Researcher: The target is the Mycobacteriales glucose-6-phosphate dehydrogenase assembly protein OpcA C-terminal domain-containing protein: MGRLANRRITDATYAPDPRAAITRRLDSYAPGDTDLAWSRITFWRALLASALDVPPYEPIESVTVSGLAEEPALDILAGWLAAKLECPIHRKTGELKVVLHRPSVSVGIERPQTGRTATLTRTSEPDQRFALARRETRDCLAEELRRLDADEVYAEALAGIGKVVYE

The starting design is an 86-residue minibinder: NKKKYIILIELYLPSGSDDESERLRSIIKAILDYFEEGYKDEDGEKGISEEDLKSSKKALKKAQKKFIEKADKGNRTFEIEIELDV

The two are predicted to dock like this:
């Protein structure tokens, strides 16, 4: 059967077709696999989880994940949301922005593509600004090297990509 | 007990450029920092042995040389083998 690897770390960002690359990771998945596109969104995931706990506590009707078409981190972010929420997740090309749509309000997190500061927007509320720089490859890899066991949430996010509504 | 731990880092390098050289250097730096962090544990009960560190650094330099000698684009694989006392 050949040599067994405990961790296999890939980087879909620089593949010839980054969206296809991250999407196809599920087909060859083995426990211990990960992709740097996943560790690039660790802070985005933490912020979105926090945003879900903010009033009003209406059900999420849909989520929009917008950004560069060739950014696979946004595809797996959408997959993670699709795995965690029971609503449509839309992947769009546009400005880097994630919007949680509730019946009466929306909550958004947006950052200029090259910026280091993101803006939290909420219907009828003042904007808030916070640090959210794009993680460097070195920091993403360092995070993955500290994990010795399989990342089950990564596998769930990969599976969730199949549920994403591409626009 | 000692256990072999194998890490494969598989990259696609789209073209030979200063950006790809910087990316490779950044990856090598992260791997070296990982080994150094384990050796600098103030408790002295974590990290890898000096022998394993030397072996890992040698394997990394060989992998880096092989990575650079290949064509400027295509898939590249770093294989890192460490032995952990678990």
């Amino acid at each position: 059967m050949g040599r067994l690897a405990n961790r296999r770390i890939t980087d879909a960002t620089y593949a010839p077709d980054p969206r296809a690359a991250i999407t196809r990771r599920l087909d060859s998945y083995a426990p211990g696999d990960t992709d740097l596109a996943w560790s690039r969104i660790t802070f985005w995931r933490a912020l979105l989880a926090s945003a879900l706990d903010v009033p009003p506590y209406e059900p999420i009707e849909s989520v929009t994940v917008s950004g560069l078409a060739e950014e696979p981190a946004l595809d797996i972010l959408a997959g993670w949301l699709a795995a965690k929420l029971e609503c449509p997740i839309h992947r769009k090309t546009g400005e880097l922005k994630v919007v949680l749509h509730r019946p009466s309000v929306s909550v958004g997190i947006e950052r200029p593509q090259t910026g280091r500061t993101a803006t939290l927007t909420r219907t009828s509320e003042p904007d808030q600004r916070f640090a959210l720089a794009r993680r460097e490859t070195r920091d993403c890899l360092a995070e993955e090297l500290r994990r010795l066991d399989a990342d089950e949430v990564y596998a769930e996010a990969l599976a969730g990509i199949g549920k994403v509504v591409y626009e | 007990n000692k256990k072999k731990y194998i890490i494969l880092i598989e990259l696609y390098l789209p073209s030979g450029s200063d950006d790809e050289s910087e990316r490779l250097r950044s990856i090598i730096k992260a791997i070296l920092d990982y080994f150094e962090e384990g050796y600098k544990d103030e408790d002295g009960e974590k990290g890898i042995s000096e022998e394993d560190l030397k072996s890992s650094k040698k394997a990394l330099k060989k992998a880096q040389k092989k990575f650079i000698e290949k064509a400027d684009k295509g898939n590249r694989t770093f294989e890192i083998e460490i032995e952990l006392d678990v």

Where do they meet?

Modeller: The binder's first strand pairs with the target strand around Arg7 to Ile9, while its first helix lies against target Arg138, Leu141 and Leu145. Target loops carrying Tyr14 and Leu148 flank the site. All structures and binding outcomes here are computed, not measured.

Researcher: The first trial combines Tyr12Leu and Ile27Thr. Binder Tyr12 rests on target Tyr14, Ala15 and Pro16, and Ile27 on target Leu141. Is the pair deleterious to binding?

Modeller: Yes, it is predicted to be deleterious. Leu12 gains a backbone hydrogen bond to target Ala15 but loses the other two partners, while Thr27 still touches Leu141. Less nonpolar packing may be the cost, though neither replacement can be singled out.

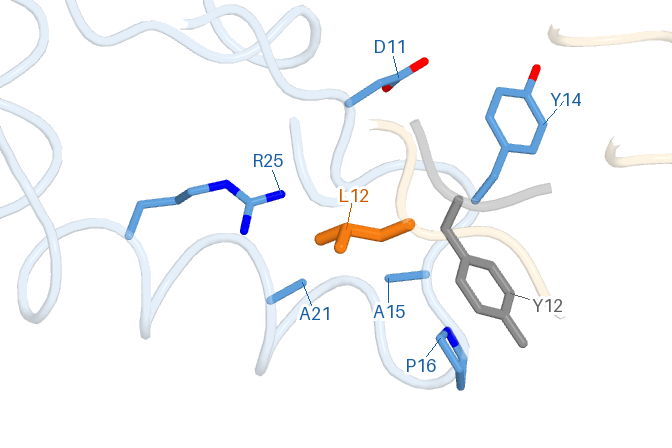
Tyr12Leu near target Tyr14, Ala15 and Pro16, with the old side chain gray, the new one orange and target residues blue. Here and below, any dashes link polar atoms that lie close in one sampled model; the discussion ignores those that don't recur across predictions.

Researcher: Binder Glu10 lies against target Arg8 and pairs through its backbone with target Ile9. Suppose Glu10Leu were present. Would the binder become poorer?

Modeller: No, it is predicted to be far better, and becomes the running best. The backbone pairing stays, and binder Leu11 now packs on target Thr10 and Asp11, and binder Pro14 on target Tyr14. Leucine may settle this stretch of strand better than glutamate does.

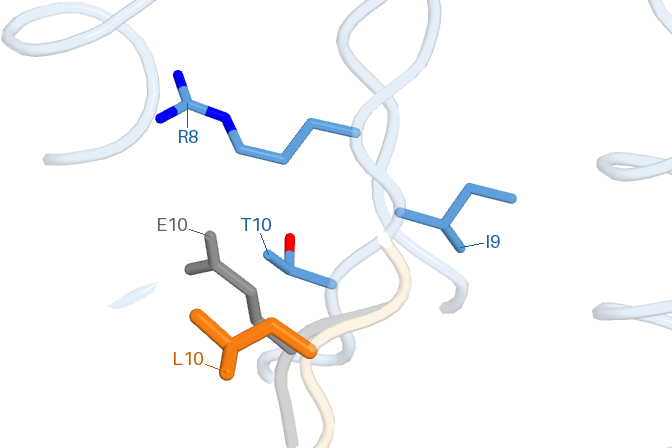
Glu10Leu beside target Arg8, Ile9 and Thr10.

Researcher: Next come Tyr12Ile and Tyr34Met. Binder Tyr12 touches target Tyr14, and helix residue Tyr34 touches target Leu145. Is this variant tighter or looser than the running best?

Modeller: Neither; predicted affinity is about the same, so it is not kept. Ile12 reaches target Tyr14 and Ala15, and Met34 still meets Leu145. Other nonpolar side chains can apparently stand in for these rings.

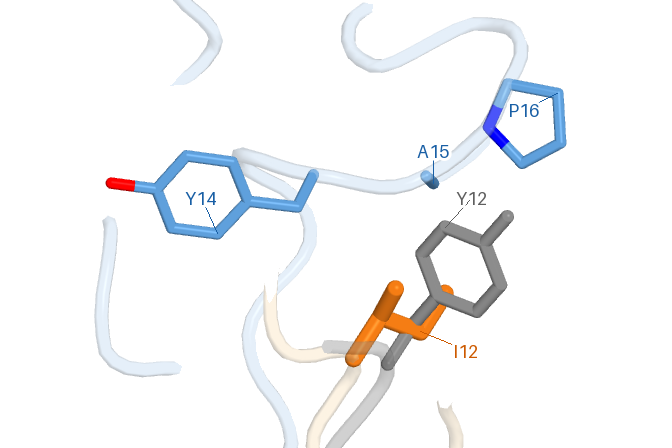
Tyr12Ile beside target Tyr14, Ala15 and Pro16.

Researcher: Binder Ile7, in the first strand, contacts target Arg7 and Leu145. Is the Ile7Val variant predicted to be the better binder?

Modeller: No, it is predicted comparable, and Ile7 stays. The shorter valine keeps Arg7 but loses Leu145, suggesting that this one contact contributes little.

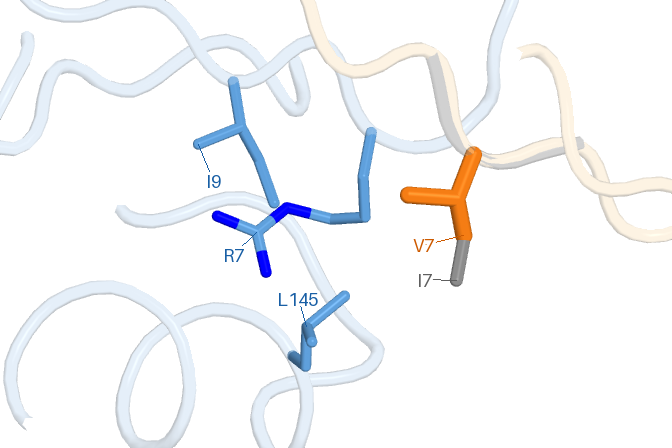
Ile7Val with target Arg7, Ile9 and Leu145.

Researcher: Binder Tyr5 packs on target Asn6 and Arg7 and hydrogen-bonds to the backbone of target Leu148. Binder Pro14, in a loop, sits on target Tyr14. Are Tyr5Thr and Pro14Leu together likely to be harmful?

Modeller: Yes, likely harmful. Thr5 only grazes Asn6, and Leu14 hardly reaches Tyr14. Contact thins at both ends of the strand, and either loss could matter.

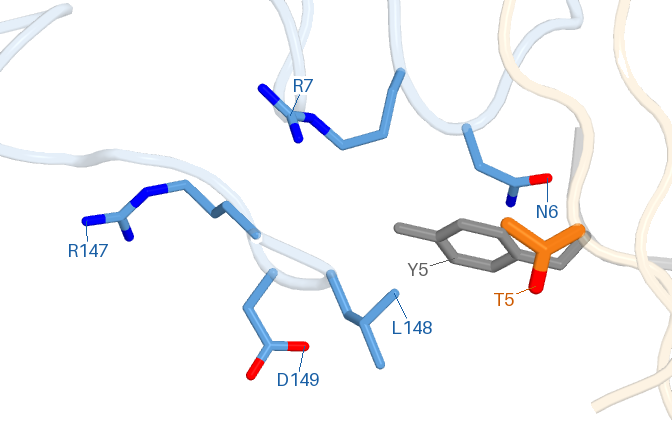
Tyr5Thr near target Asn6, Arg7 and Leu148.

Researcher: Binder Lys46 sits in a loop, without any lasting target contact. Is Lys46Phe deleterious to binding?

Modeller: No, it is predicted to be advantageous, and joins Glu10Leu in the running best. The ring settles on target Leu148, probably covering nonpolar surface that the flexible, charged lysine leaves open.

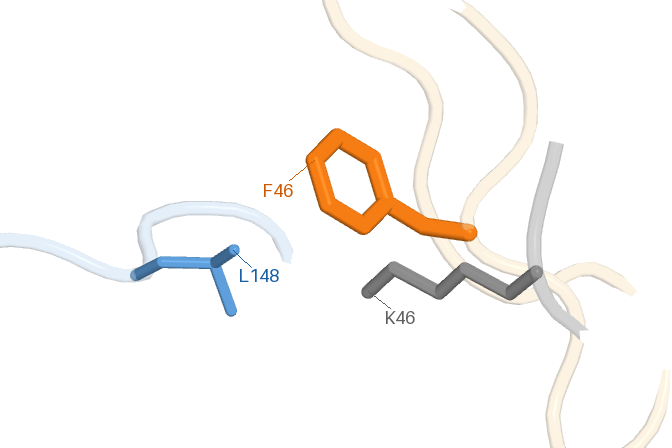
Lys46Phe beside target Leu148.

Researcher: Binder Glu83, in the second strand, forms a salt bridge with target Arg3. With Glu83Arg, would the binder become poorer?

Modeller: No, it is expected to be about as good as before, and Glu83 stays. Arg83 makes no stable target contact. The salt bridge seems dispensable, as solvent-exposed ones often are.

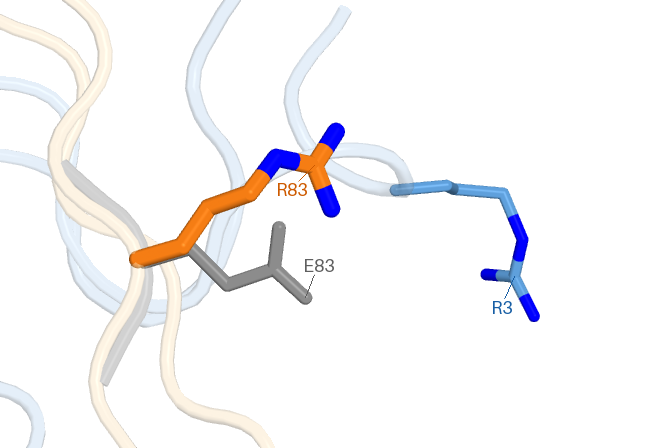
Glu83Arg near target Arg3.

Researcher: Now Tyr5Gln with Leu8Phe. Binder Tyr5 touches target Asn6, Arg7 and Leu148, while Leu8 packs on target Arg8 and pairs with the target's backbone. Tighter or looser?

Modeller: Neither, in the predictions, so the running best stands. Gln5 keeps only Arg7. Phe8 loses the Arg8 packing but retains its backbone bonds to target Arg7 and Ile9. That pairing, with small gains elsewhere, may offset the losses.

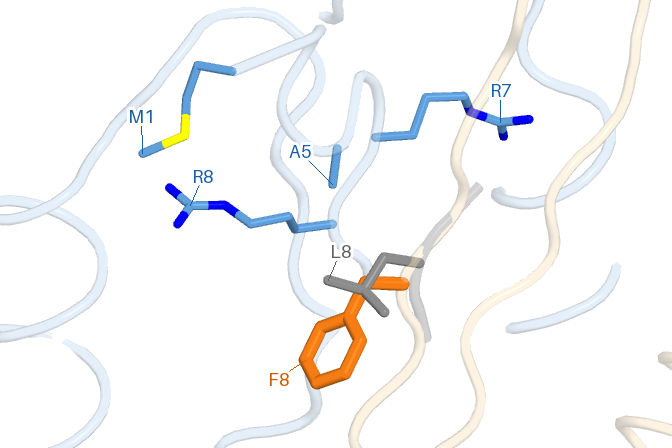
Leu8Phe near target Ala5, Arg7 and Arg8.

Researcher: Binder Ala30, in the helix, lies against target Arg138 and Leu141. Is Ala30Leu predicted to bind better?

Modeller: No, it is predicted far worse. Leucine touches the same two residues, so the contacts alone do not explain it. The helices probably approach too closely here to accommodate the extra bulk.

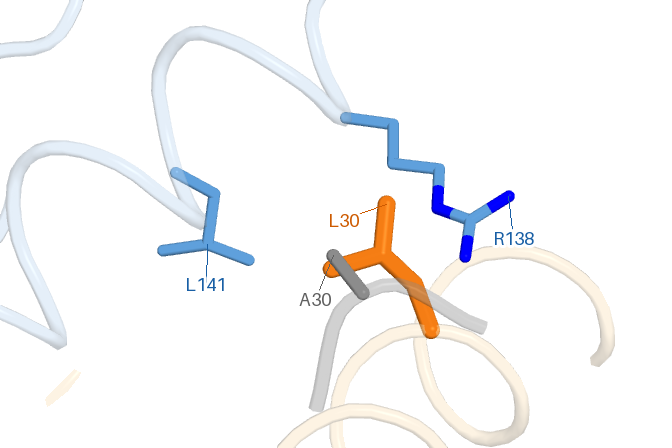
Ala30Leu against target Arg138 and Leu141.

Researcher: Binder Leu11, in the first strand, packs on target Thr10 and Asp11. Is Leu11Arg likely to be harmful?

Modeller: Yes, likely very harmful. The binder shifts position, Arg11 merely brushes target Ala15, and binder Tyr5 loses target Leu148. Despite the nearby aspartate, this spot seems to suit a nonpolar side chain better than a long, charged one.

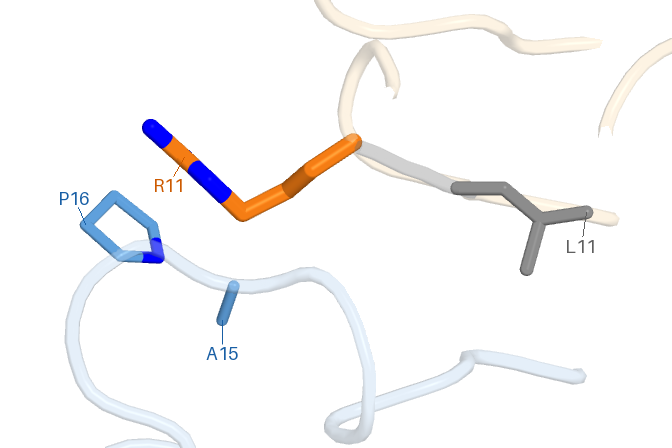
Leu11Arg near target Ala15 and Pro16, with the old binder overlaid on the new pose.

Researcher: Binder Ile31, in the helix, lightly touches target Leu141 and Leu145. Is Ile31Val deleterious?

Modeller: Yes, it is predicted to be. Valine keeps only a faint contact with Leu141. The missing carbon may help fill the space between the helices, or support the binder's own core.

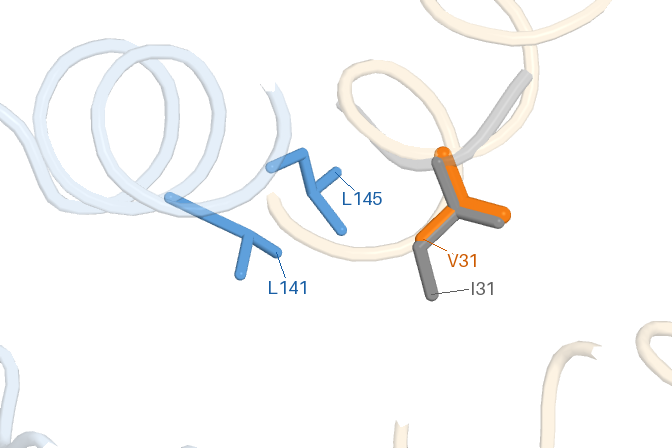
Ile31Val near target Leu141 and Leu145.

Researcher: Binder Tyr5 still touches target Asn6, Arg7 and Leu148, while terminal Val86 has no regular target contact. Suppose Tyr5Thr and Val86Leu were both present. Would the binder become poorer?

Modeller: No, the prediction is a better binder, and both enter the running best. Thr5 just grazes Asn6, and Leu86 just reaches Leu148. Binder Phe46 gains target Arg146, Ile31 packs on target Leu141, and Tyr34 hydrogen-bonds to the backbone of target Leu145. The pair may let this end seat more closely, but neither earns the credit alone.

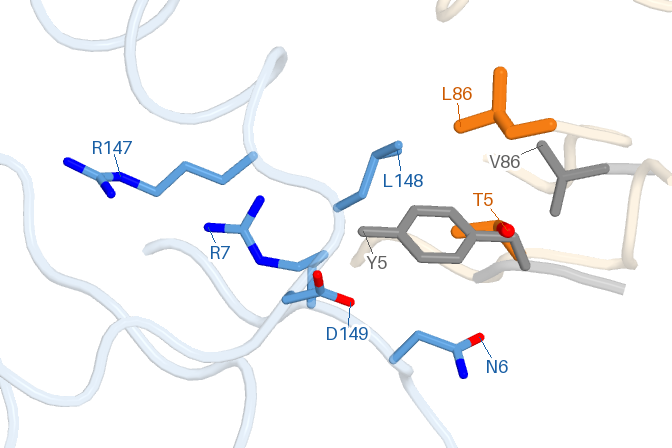
Tyr5Thr and Val86Leu near target Asn6, Arg7 and Leu148.

Researcher: Take Thr5Gln with Ala30Met. Binder Thr5 skims target Asn6, and Ala30 meets target Arg138 and Leu141. Tighter or looser than the running best?

Modeller: Far looser, as modelled. Gln5 brushes target Asn6 and Arg7, and Met30 adds target Ala142 to its partners. Crowding at position 30 would fit the earlier leucine result, although this pair does not isolate it.

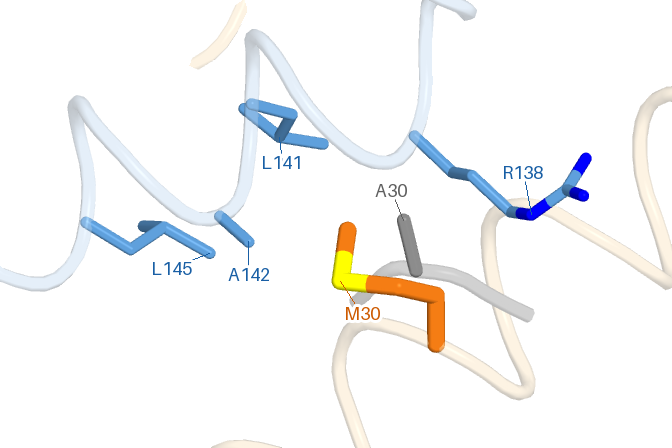
Ala30Met with target Arg138, Leu141, Ala142 and Leu145.

Researcher: What about Thr5Tyr with Tyr12Pro? Binder Thr5 has only its light contact with target Asn6, and Tyr12 rests on target Tyr14 and Pro16. Is this predicted to be the better binder?

Modeller: No, it is predicted comparable and is not kept. Tyr5 recovers target Arg7 and Leu148, and Pro12 packs on target Asp11 and Tyr14, while binder Tyr34 loses its hydrogen bond. The changes could cancel, or each could matter little.

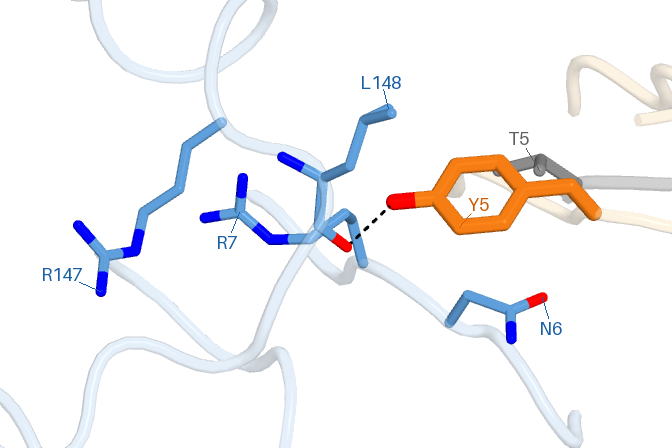
Thr5Tyr near target Asn6, Arg7 and Leu148.

Researcher: And Tyr12Pro alone, replacing the ring that lies on target Tyr14 and Pro16? Is that likely to be harmful?

Modeller: No, likely neutral, so Tyr12 stays. Proline again meets target Asp11 and Tyr14, apparently an adequate exchange. This also suggests that restoring binder Tyr5 adds little in the previous trial.

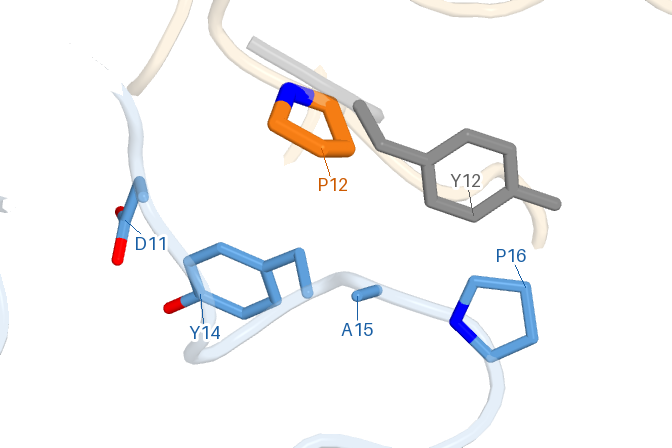
Tyr12Pro with target Asp11, Tyr14, Ala15 and Pro16.

Researcher: Which design is best overall?

Modeller: The one carrying Tyr5Thr, Glu10Leu, Lys46Phe and Val86Leu. It is predicted to bind far better than the start, with a confidently modelled interface: NKKKTIILILLYLPSGSDDESERLRSIIKAILDYFEEGYKDEDGEFGISEEDLKSSKKALKKAQKKFIEKADKGNRTFEIEIELDL

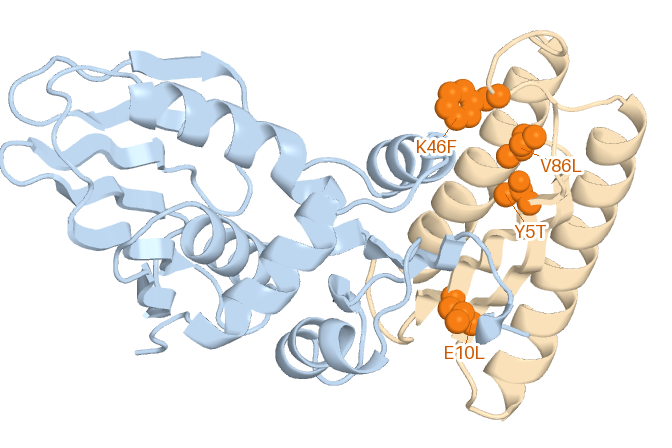
The final complex, with the target pale blue, the binder pale orange and side chains that differ from the start as orange spheres.

Researcher: So what does this target want from a binder?

Modeller: The predictions favor a strand whose positions 6, 8 and 10 pair through the backbone with target Asn6 to Ile9. They prefer leucine to glutamate at binder position 10, and leucine to arginine at 11. Against the target helix, they favor a small alanine at 30, isoleucine at 31 and a large hydrophobic side chain at 34. Phenylalanine at 46 covers target Leu148, and Thr5 with Leu86 is favored as a pair.

Binder positions 7, 12 and 83 tolerate some change. The predictions weigh against shortening position 31, and most strongly against bulk at 30 or arginine at 11.